Tuning a minibinder against a Kordiimonas Mov34/MPN/PAD-1 family protein

The starting design is an 81-residue helical minibinder that rests its first two helices against a Mov34/MPN/PAD-1 family protein from Kordiimonas. All structures and binding outcomes here are computed, and none are measured.

Target sequence, possibly a single domain: MARVTIASGLIERLEEHARLWLPKEGCGLLLGNLRGPVTEVVDIAFSGNVTAQDPRKTFEIDPSLIIRLQKEARAGGLQIVGVWHSHPSGVAEPSETDKARSEVAGWVWIITGIQADICTTNAFLVSENDPHSFLPLSDI

Starting binder: RRRRRSRYRRAVRGFLRIFLQSQPDDGDDEEIERLTREFYRSPDQTSESLVRLIRAIAARFPKDVSERFDVDAFIREIRRQ

On binder helix 1, Arg9 and Arg13 form salt bridges with target Glu60, while Leu16 and Leu20 lie against target Pro63 and Ile67. On helix 2, Asp29, Glu30 and Glu33 pair with target Arg74, Lys71 and Arg68 respectively, and binder Thr36 and Tyr40 help cover target Pro63. Every mutation is in the binder, and each variant is built on and compared with the baseline, the best design so far.

In terms of predicted binding, L16E with P24Y is a large step backward. Binder Leu16 sits on target Pro63, whereas loop residue Pro24 only grazes target Arg74. The variant has no reliable placement, plausibly because glutamate brings a charge onto a nonpolar surface, though either mutation could contribute.

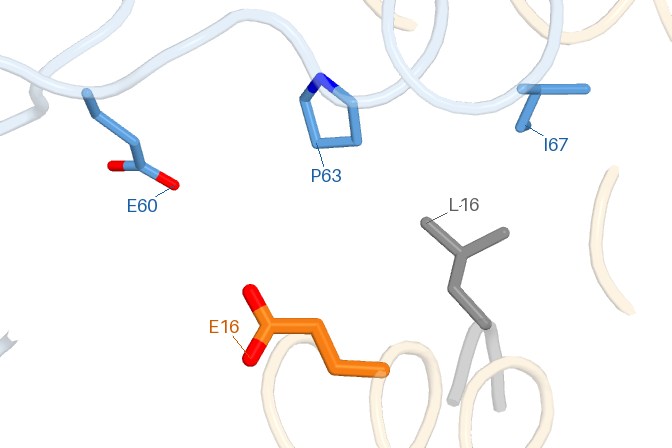
L16E overlaid on the earlier pose near target Glu60, Pro63 and Ile67, with the old side chain gray, the new one orange and target residues blue. Each close-up shows one of several predicted models, with close polar atoms joined by dashes; the description keeps to bonds found in a majority of the models.

Modelled binding by the S22Y, D26P, T36V, R55L variant trails the baseline badly. Only binder Thr36 has steady contacts to lose, with target Pro63, Ser64 and Ile67. Valine removes its hydroxyl and proline restricts the loop before helix 2, but without a dependable pose the cause stays open.

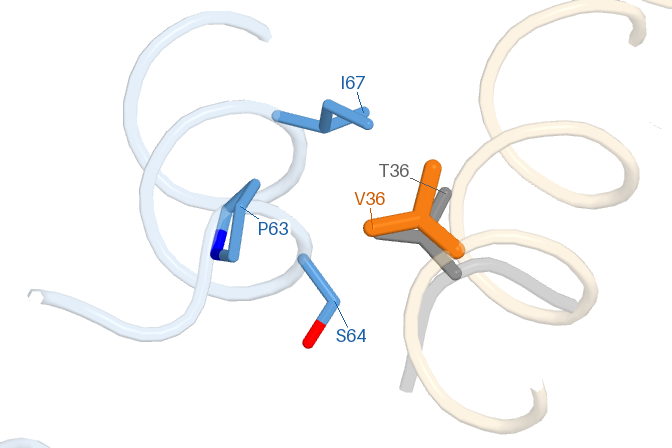
T36V beside target Pro63, Ser64 and Ile67.

With R5I and R9F, the complex is expected to form far less readily. Binder Arg5 just brushes target Ala52, but Arg9 rests on that alanine, hydrogen bonds to the target's Val50 backbone and pairs with its Glu60. Phenylalanine can make neither polar interaction, which may be why no convincing pose emerges.

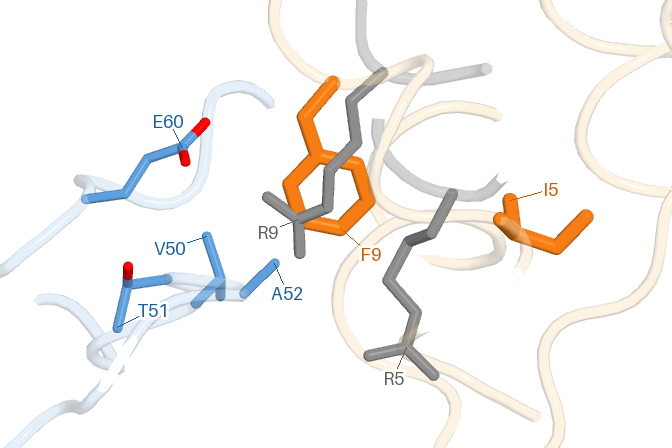
R9F and R5I near target Val50, Ala52 and Glu60.

Predicted binding after R13K, D29K, E33A and R37F is sharply reduced, with no settled pose. D29K puts a positive charge beside target Lys71 and Arg74, and E33A removes the partner of target Arg68, so poorer charge matching is a reasonable guess. The shortened side chain facing target Glu60 and the new ring at peripheral binder position 37 could also matter.

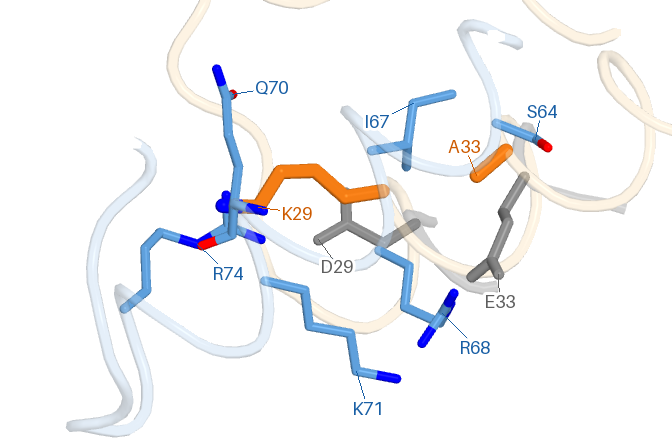
E33A and D29K overlaid on the earlier pose near target Arg68, Lys71 and Arg74.

The bottom line on L20Y, D26N, E30R and E33S is much poorer computed binding. The acids that pair with target Lys71 and Arg68 are gone, one replaced by a positive charge, and a bulkier ring replaces the leucine on target Ile67. Repulsion and crowding are both plausible, but the variant cannot be placed reliably.

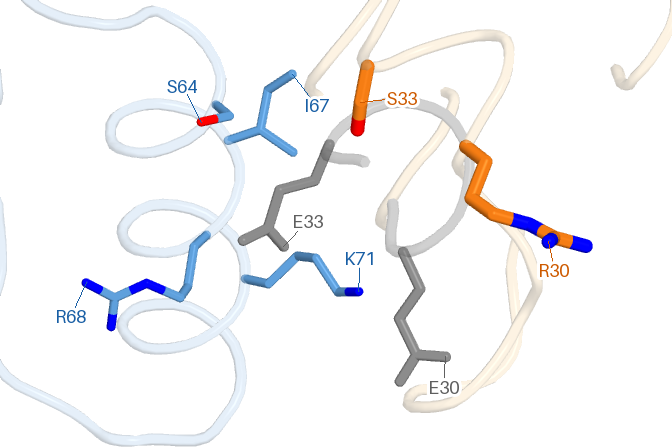
E33S and E30R near target Ser64, Arg68 and Lys71.

For predicted binding, R10A with D29Y is a large improvement. Binder position 10 has no steady contact before or after. On helix 2, Tyr29 gives up the aspartate's salt bridge but lies along target Ile67, Gln70, Lys71 and Arg74, hydrogen bonding to Gln70 and Arg74. Long polar side chains have carbon stems that a ring can cover, which probably makes tyrosine a good fit. Binder Leu16 also moves from target Pro63 to Ile67, and binder Leu20 and Gln23 gain packing on target Gln70 and Arg74 respectively. Both mutations enter the baseline.

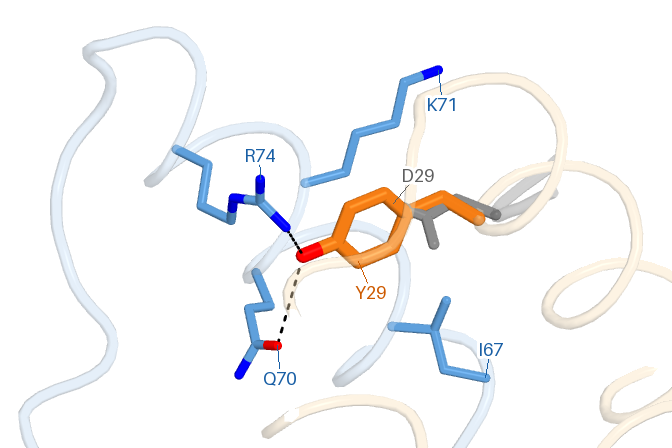
D29Y among target Ile67, Gln70, Lys71 and Arg74.

Computed binding by the Q23Y, Y40W variant falls far short of the new baseline. Binder Trp40 keeps the contacts with target Val50 and Pro63 and adds a hydrogen bond to Glu60. However, binder Tyr23 retains only a backbone hydrogen bond to target Arg74, and binder Glu30 loses its salt bridge to target Lys71. The losses may outweigh the gains.

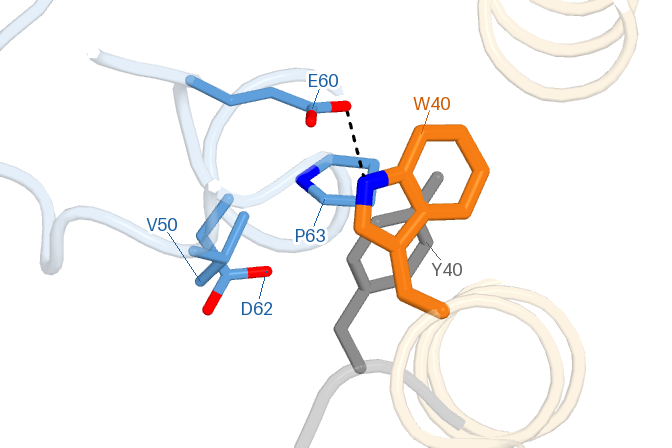
Y40W near target Val50, Glu60 and Pro63.

With R5Y and Y29F, the complex is predicted to form less readily. Binder Phe29 covers the same residues as tyrosine but cannot hydrogen bond to target Gln70 and Arg74. That suggests the hydroxyl is useful, although binder position 5 also loses its contact with target Ala52.

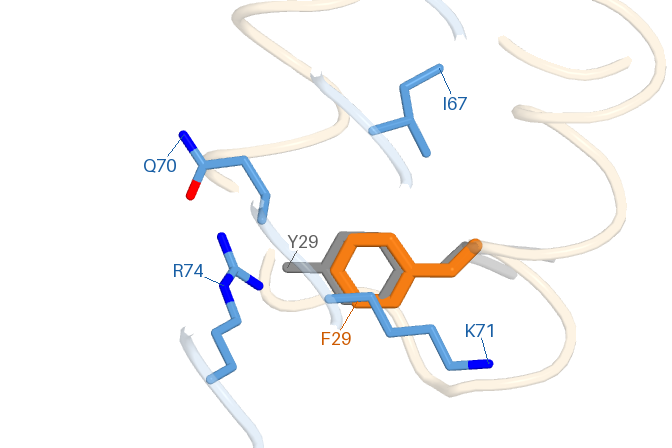
Y29F beside target Ile67, Gln70, Lys71 and Arg74.

Modelled binding after Y29D and R68G is reduced. Binder Asp29 recovers the salt bridge to target Arg74 but lacks the ring's contacts with target Ile67 and Gln70. The binder's own position 68, on helix 4, has no steady target contact either way, so losing tyrosine is the likelier cause.

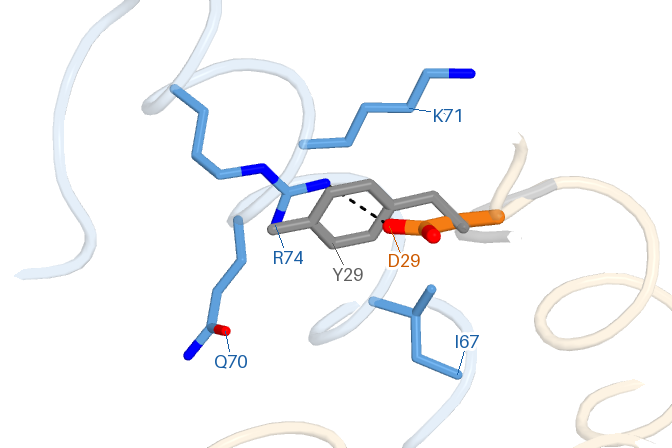
Y29D beside target Ile67, Gln70, Lys71 and Arg74.

The upshot of L20Y and E33L is far poorer predicted binding. Binder Tyr20 adds a contact with target Ile66, but binder Tyr29 comes off target Ile67, perhaps because the rings compete for room. Binder Leu33 still touches target Ser64 and Ile67 but loses Arg68, so the cost could come from either helix.

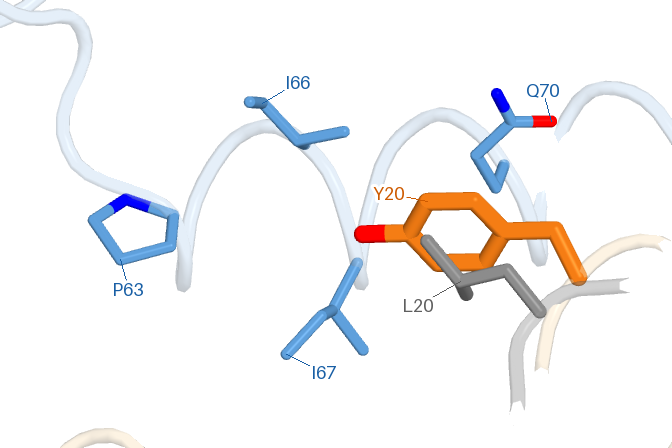
L20Y near target Ile66, Ile67 and Gln70.

In terms of computed binding, R2M with I32F is a major setback. Binder position 2 loses a glancing contact with target Ala52, and position 32 only skims target Ile67 with either side chain. Binder Gln23 stops packing against target Arg74, but these small changes do not explain so large a drop.

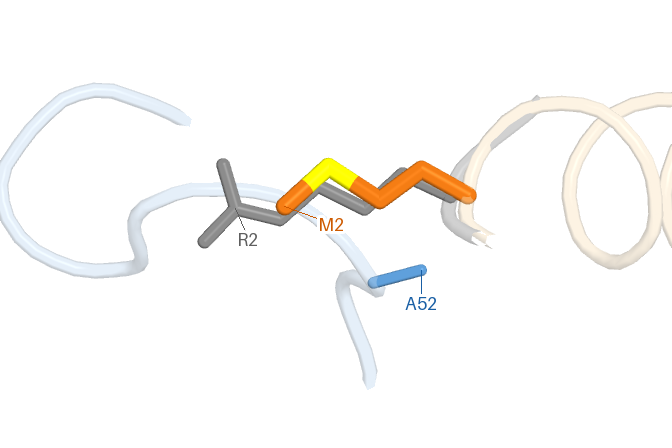
R2M near target Ala52.

Predicted binding by the L16Y, R17K, P24F, E33F variant lags far behind the baseline, and no trustworthy pose appears. Binder Leu16 and Glu33 both touch target Ile67, where larger rings may not fit. The variant also alters binder Arg17, which pairs with target Glu103, and binder Pro24, which has a backbone hydrogen bond to target Arg74.

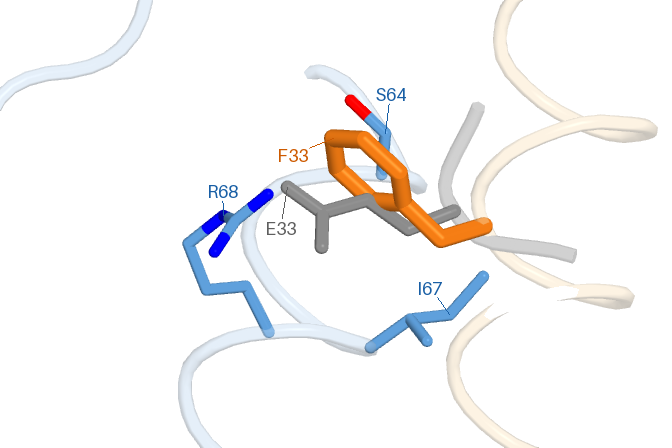
E33F near target Ser64, Ile67 and Arg68.

With R17L and Y29D, the modelled complex forms much less readily. Binder Leu17 loses the salt bridge to target Glu103 and finds no replacement, while Asp29 again gives up target Ile67 and Gln70. Binder Leu20 leaves target Ile67 too, suggesting a looser hold by both helices.

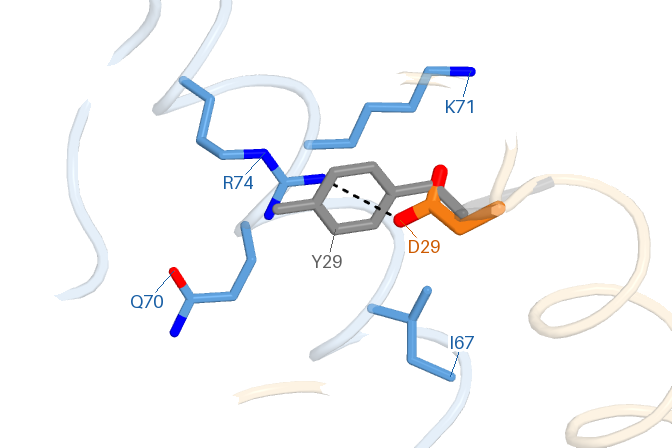
Y29D with target Ile67, Gln70, Lys71 and Arg74.

Expected binding after R13H, L16N, I32L and R37Y is greatly reduced, and the placement is uncertain. Histidine is shorter than binder Arg13 and mostly neutral, making it a weaker partner for target Glu60. Asparagine puts a polar amide where binder Leu16 meets target Ile67. These seem likelier causes than binder positions 32 and 37, which hardly reach the target.

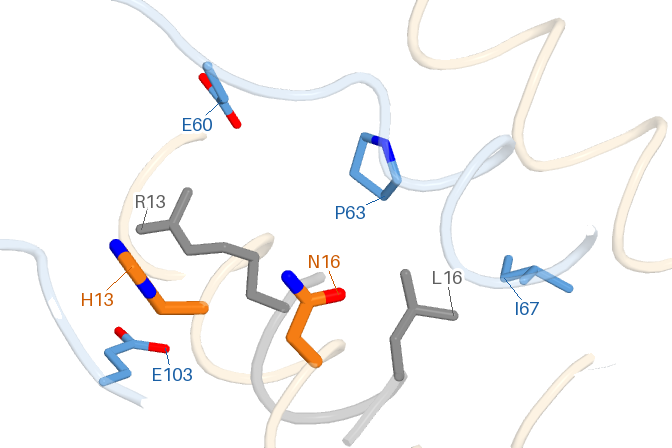
R13H and L16N overlaid on the earlier pose near target Glu60, Pro63 and Ile67.

The verdict on R9V and I32F is much poorer predicted binding. Binder Val9 loses arginine's polar links to target Val50 and Glu60. Binder Phe32 now settles on target Ile67, but binder Leu20 and Tyr29 both leave it, so the new ring may be displacing more useful contacts.

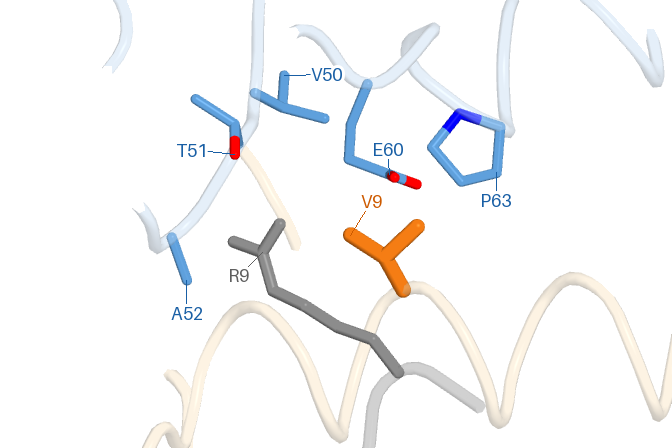
R9V near target Val50, Ala52 and Glu60.

For modelled binding, the combination of D26P, Y29D, E30D and E77S is a large step backward. Binder Pro26 loses the loop's contact with target Lys71, although the shorter Asp30 keeps its salt bridge there. Binder position 77 has no steady target contact. Losing Tyr29 probably hurts again, perhaps compounded by the stiffer loop.

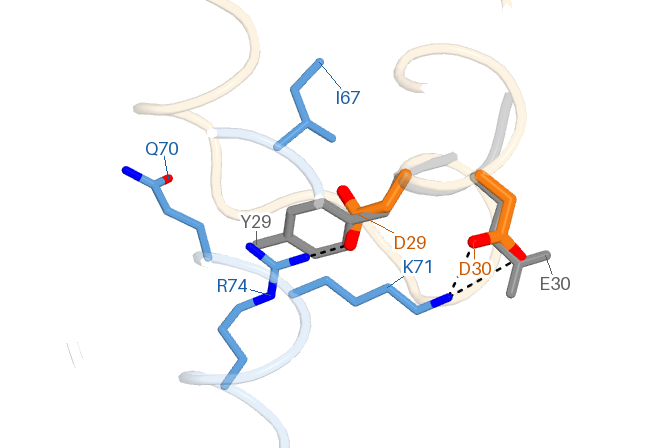
Y29D and E30D near target Gln70, Lys71 and Arg74.

Predicted binding by the R9H, R17Y, I18H, E33D variant surpasses the baseline, and the pose shifts. Binder Tyr17 trades the salt bridge with target Glu103 for packing against target Ile80, Val104 and Trp107, plus a backbone hydrogen bond to Gln70. Binder His18 also reaches target Val104, where isoleucine has no steady contact. This nonpolar patch plausibly suits rings.

Binder His9 rests against target Glu60 without arginine's polar links, and binder Asp33 hydrogen bonds to target Ser64 while releasing Ile67 and Arg68. Binder Ser6 gains hydrogen bonds to target Gln53 and Arg101, as binder Glu30 loses its salt bridge to target Lys71. No mutation can be credited alone, and all four enter the baseline.

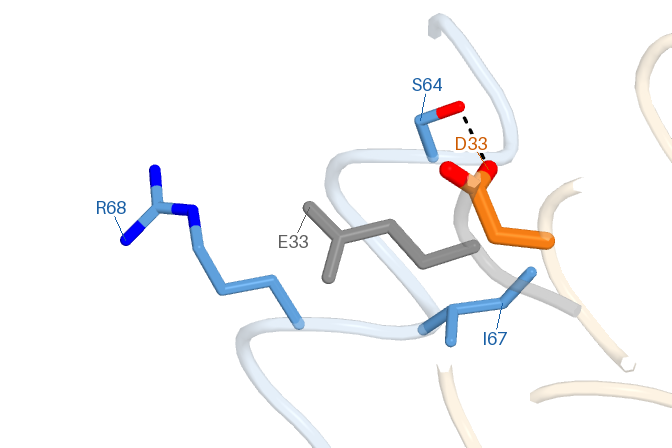
E33D beside target Ser64, Ile67 and Arg68.

With R3E and S47A, the complex is predicted to form about as readily. Binder Glu3 only grazes target Gln53 and Arg101, and position 47 on helix 3 has no steady contact. Binder Arg5 leaves target Ala52 at little apparent cost. Neither mutation is kept.

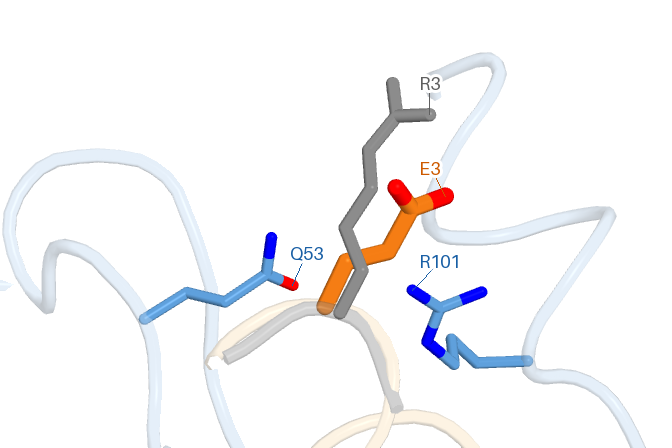
R3E near target Gln53 and Arg101.

The best design overall carries R9H, R10A, R17Y, I18H, D29Y and E33D. It has a confidently modelled interface and is predicted to bind far better than the start.

Final binder: RRRRRSRYHAAVRGFLYHFLQSQPDDGDYEEIDRLTREFYRSPDQTSESLVRLIRAIAARFPKDVSERFDVDAFIREIRRQ

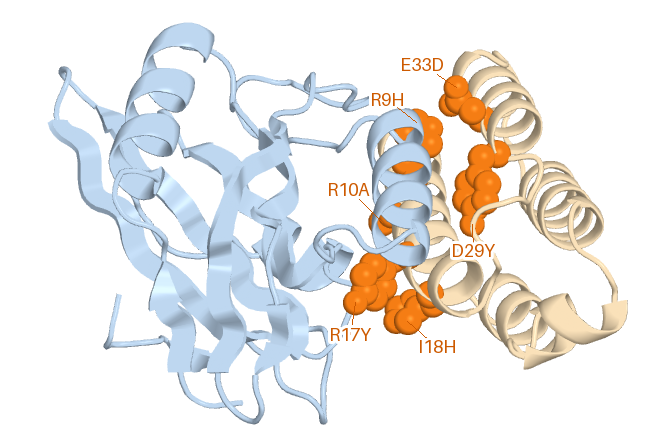
The final complex, with the target pale blue, the binder pale orange and side chains that differ from the start as orange spheres.

The predictions favor a binder that covers the target's Pro63, Ile66 and Ile67 with moderately sized nonpolar side chains, chiefly binder Leu16 and Leu20, supported by Ile32, Thr36 and Tyr40. They favor tyrosine at binder position 29, against target Ile67 and Lys71, since every variant that replaces it fares worse. In the shifted pose they also favor rings at binder positions 17 and 18, facing the patch around target Val104, though these come as a package with His9 and Asp33.

Around that core, the favored design uses binder Arg13 to pair with target Glu60, binder Ser6 to bond with target Gln53 and Arg101, and binder Asp33 to bond with target Ser64. The predictions argue against polar replacements for binder Leu16, larger rings at binder positions 16, 20, 32 and 40, removing the acid at 33, and positive charges facing target Lys71 and Arg74. Because every variant combines mutations, these are trends, and the effect of each single residue remains an inference.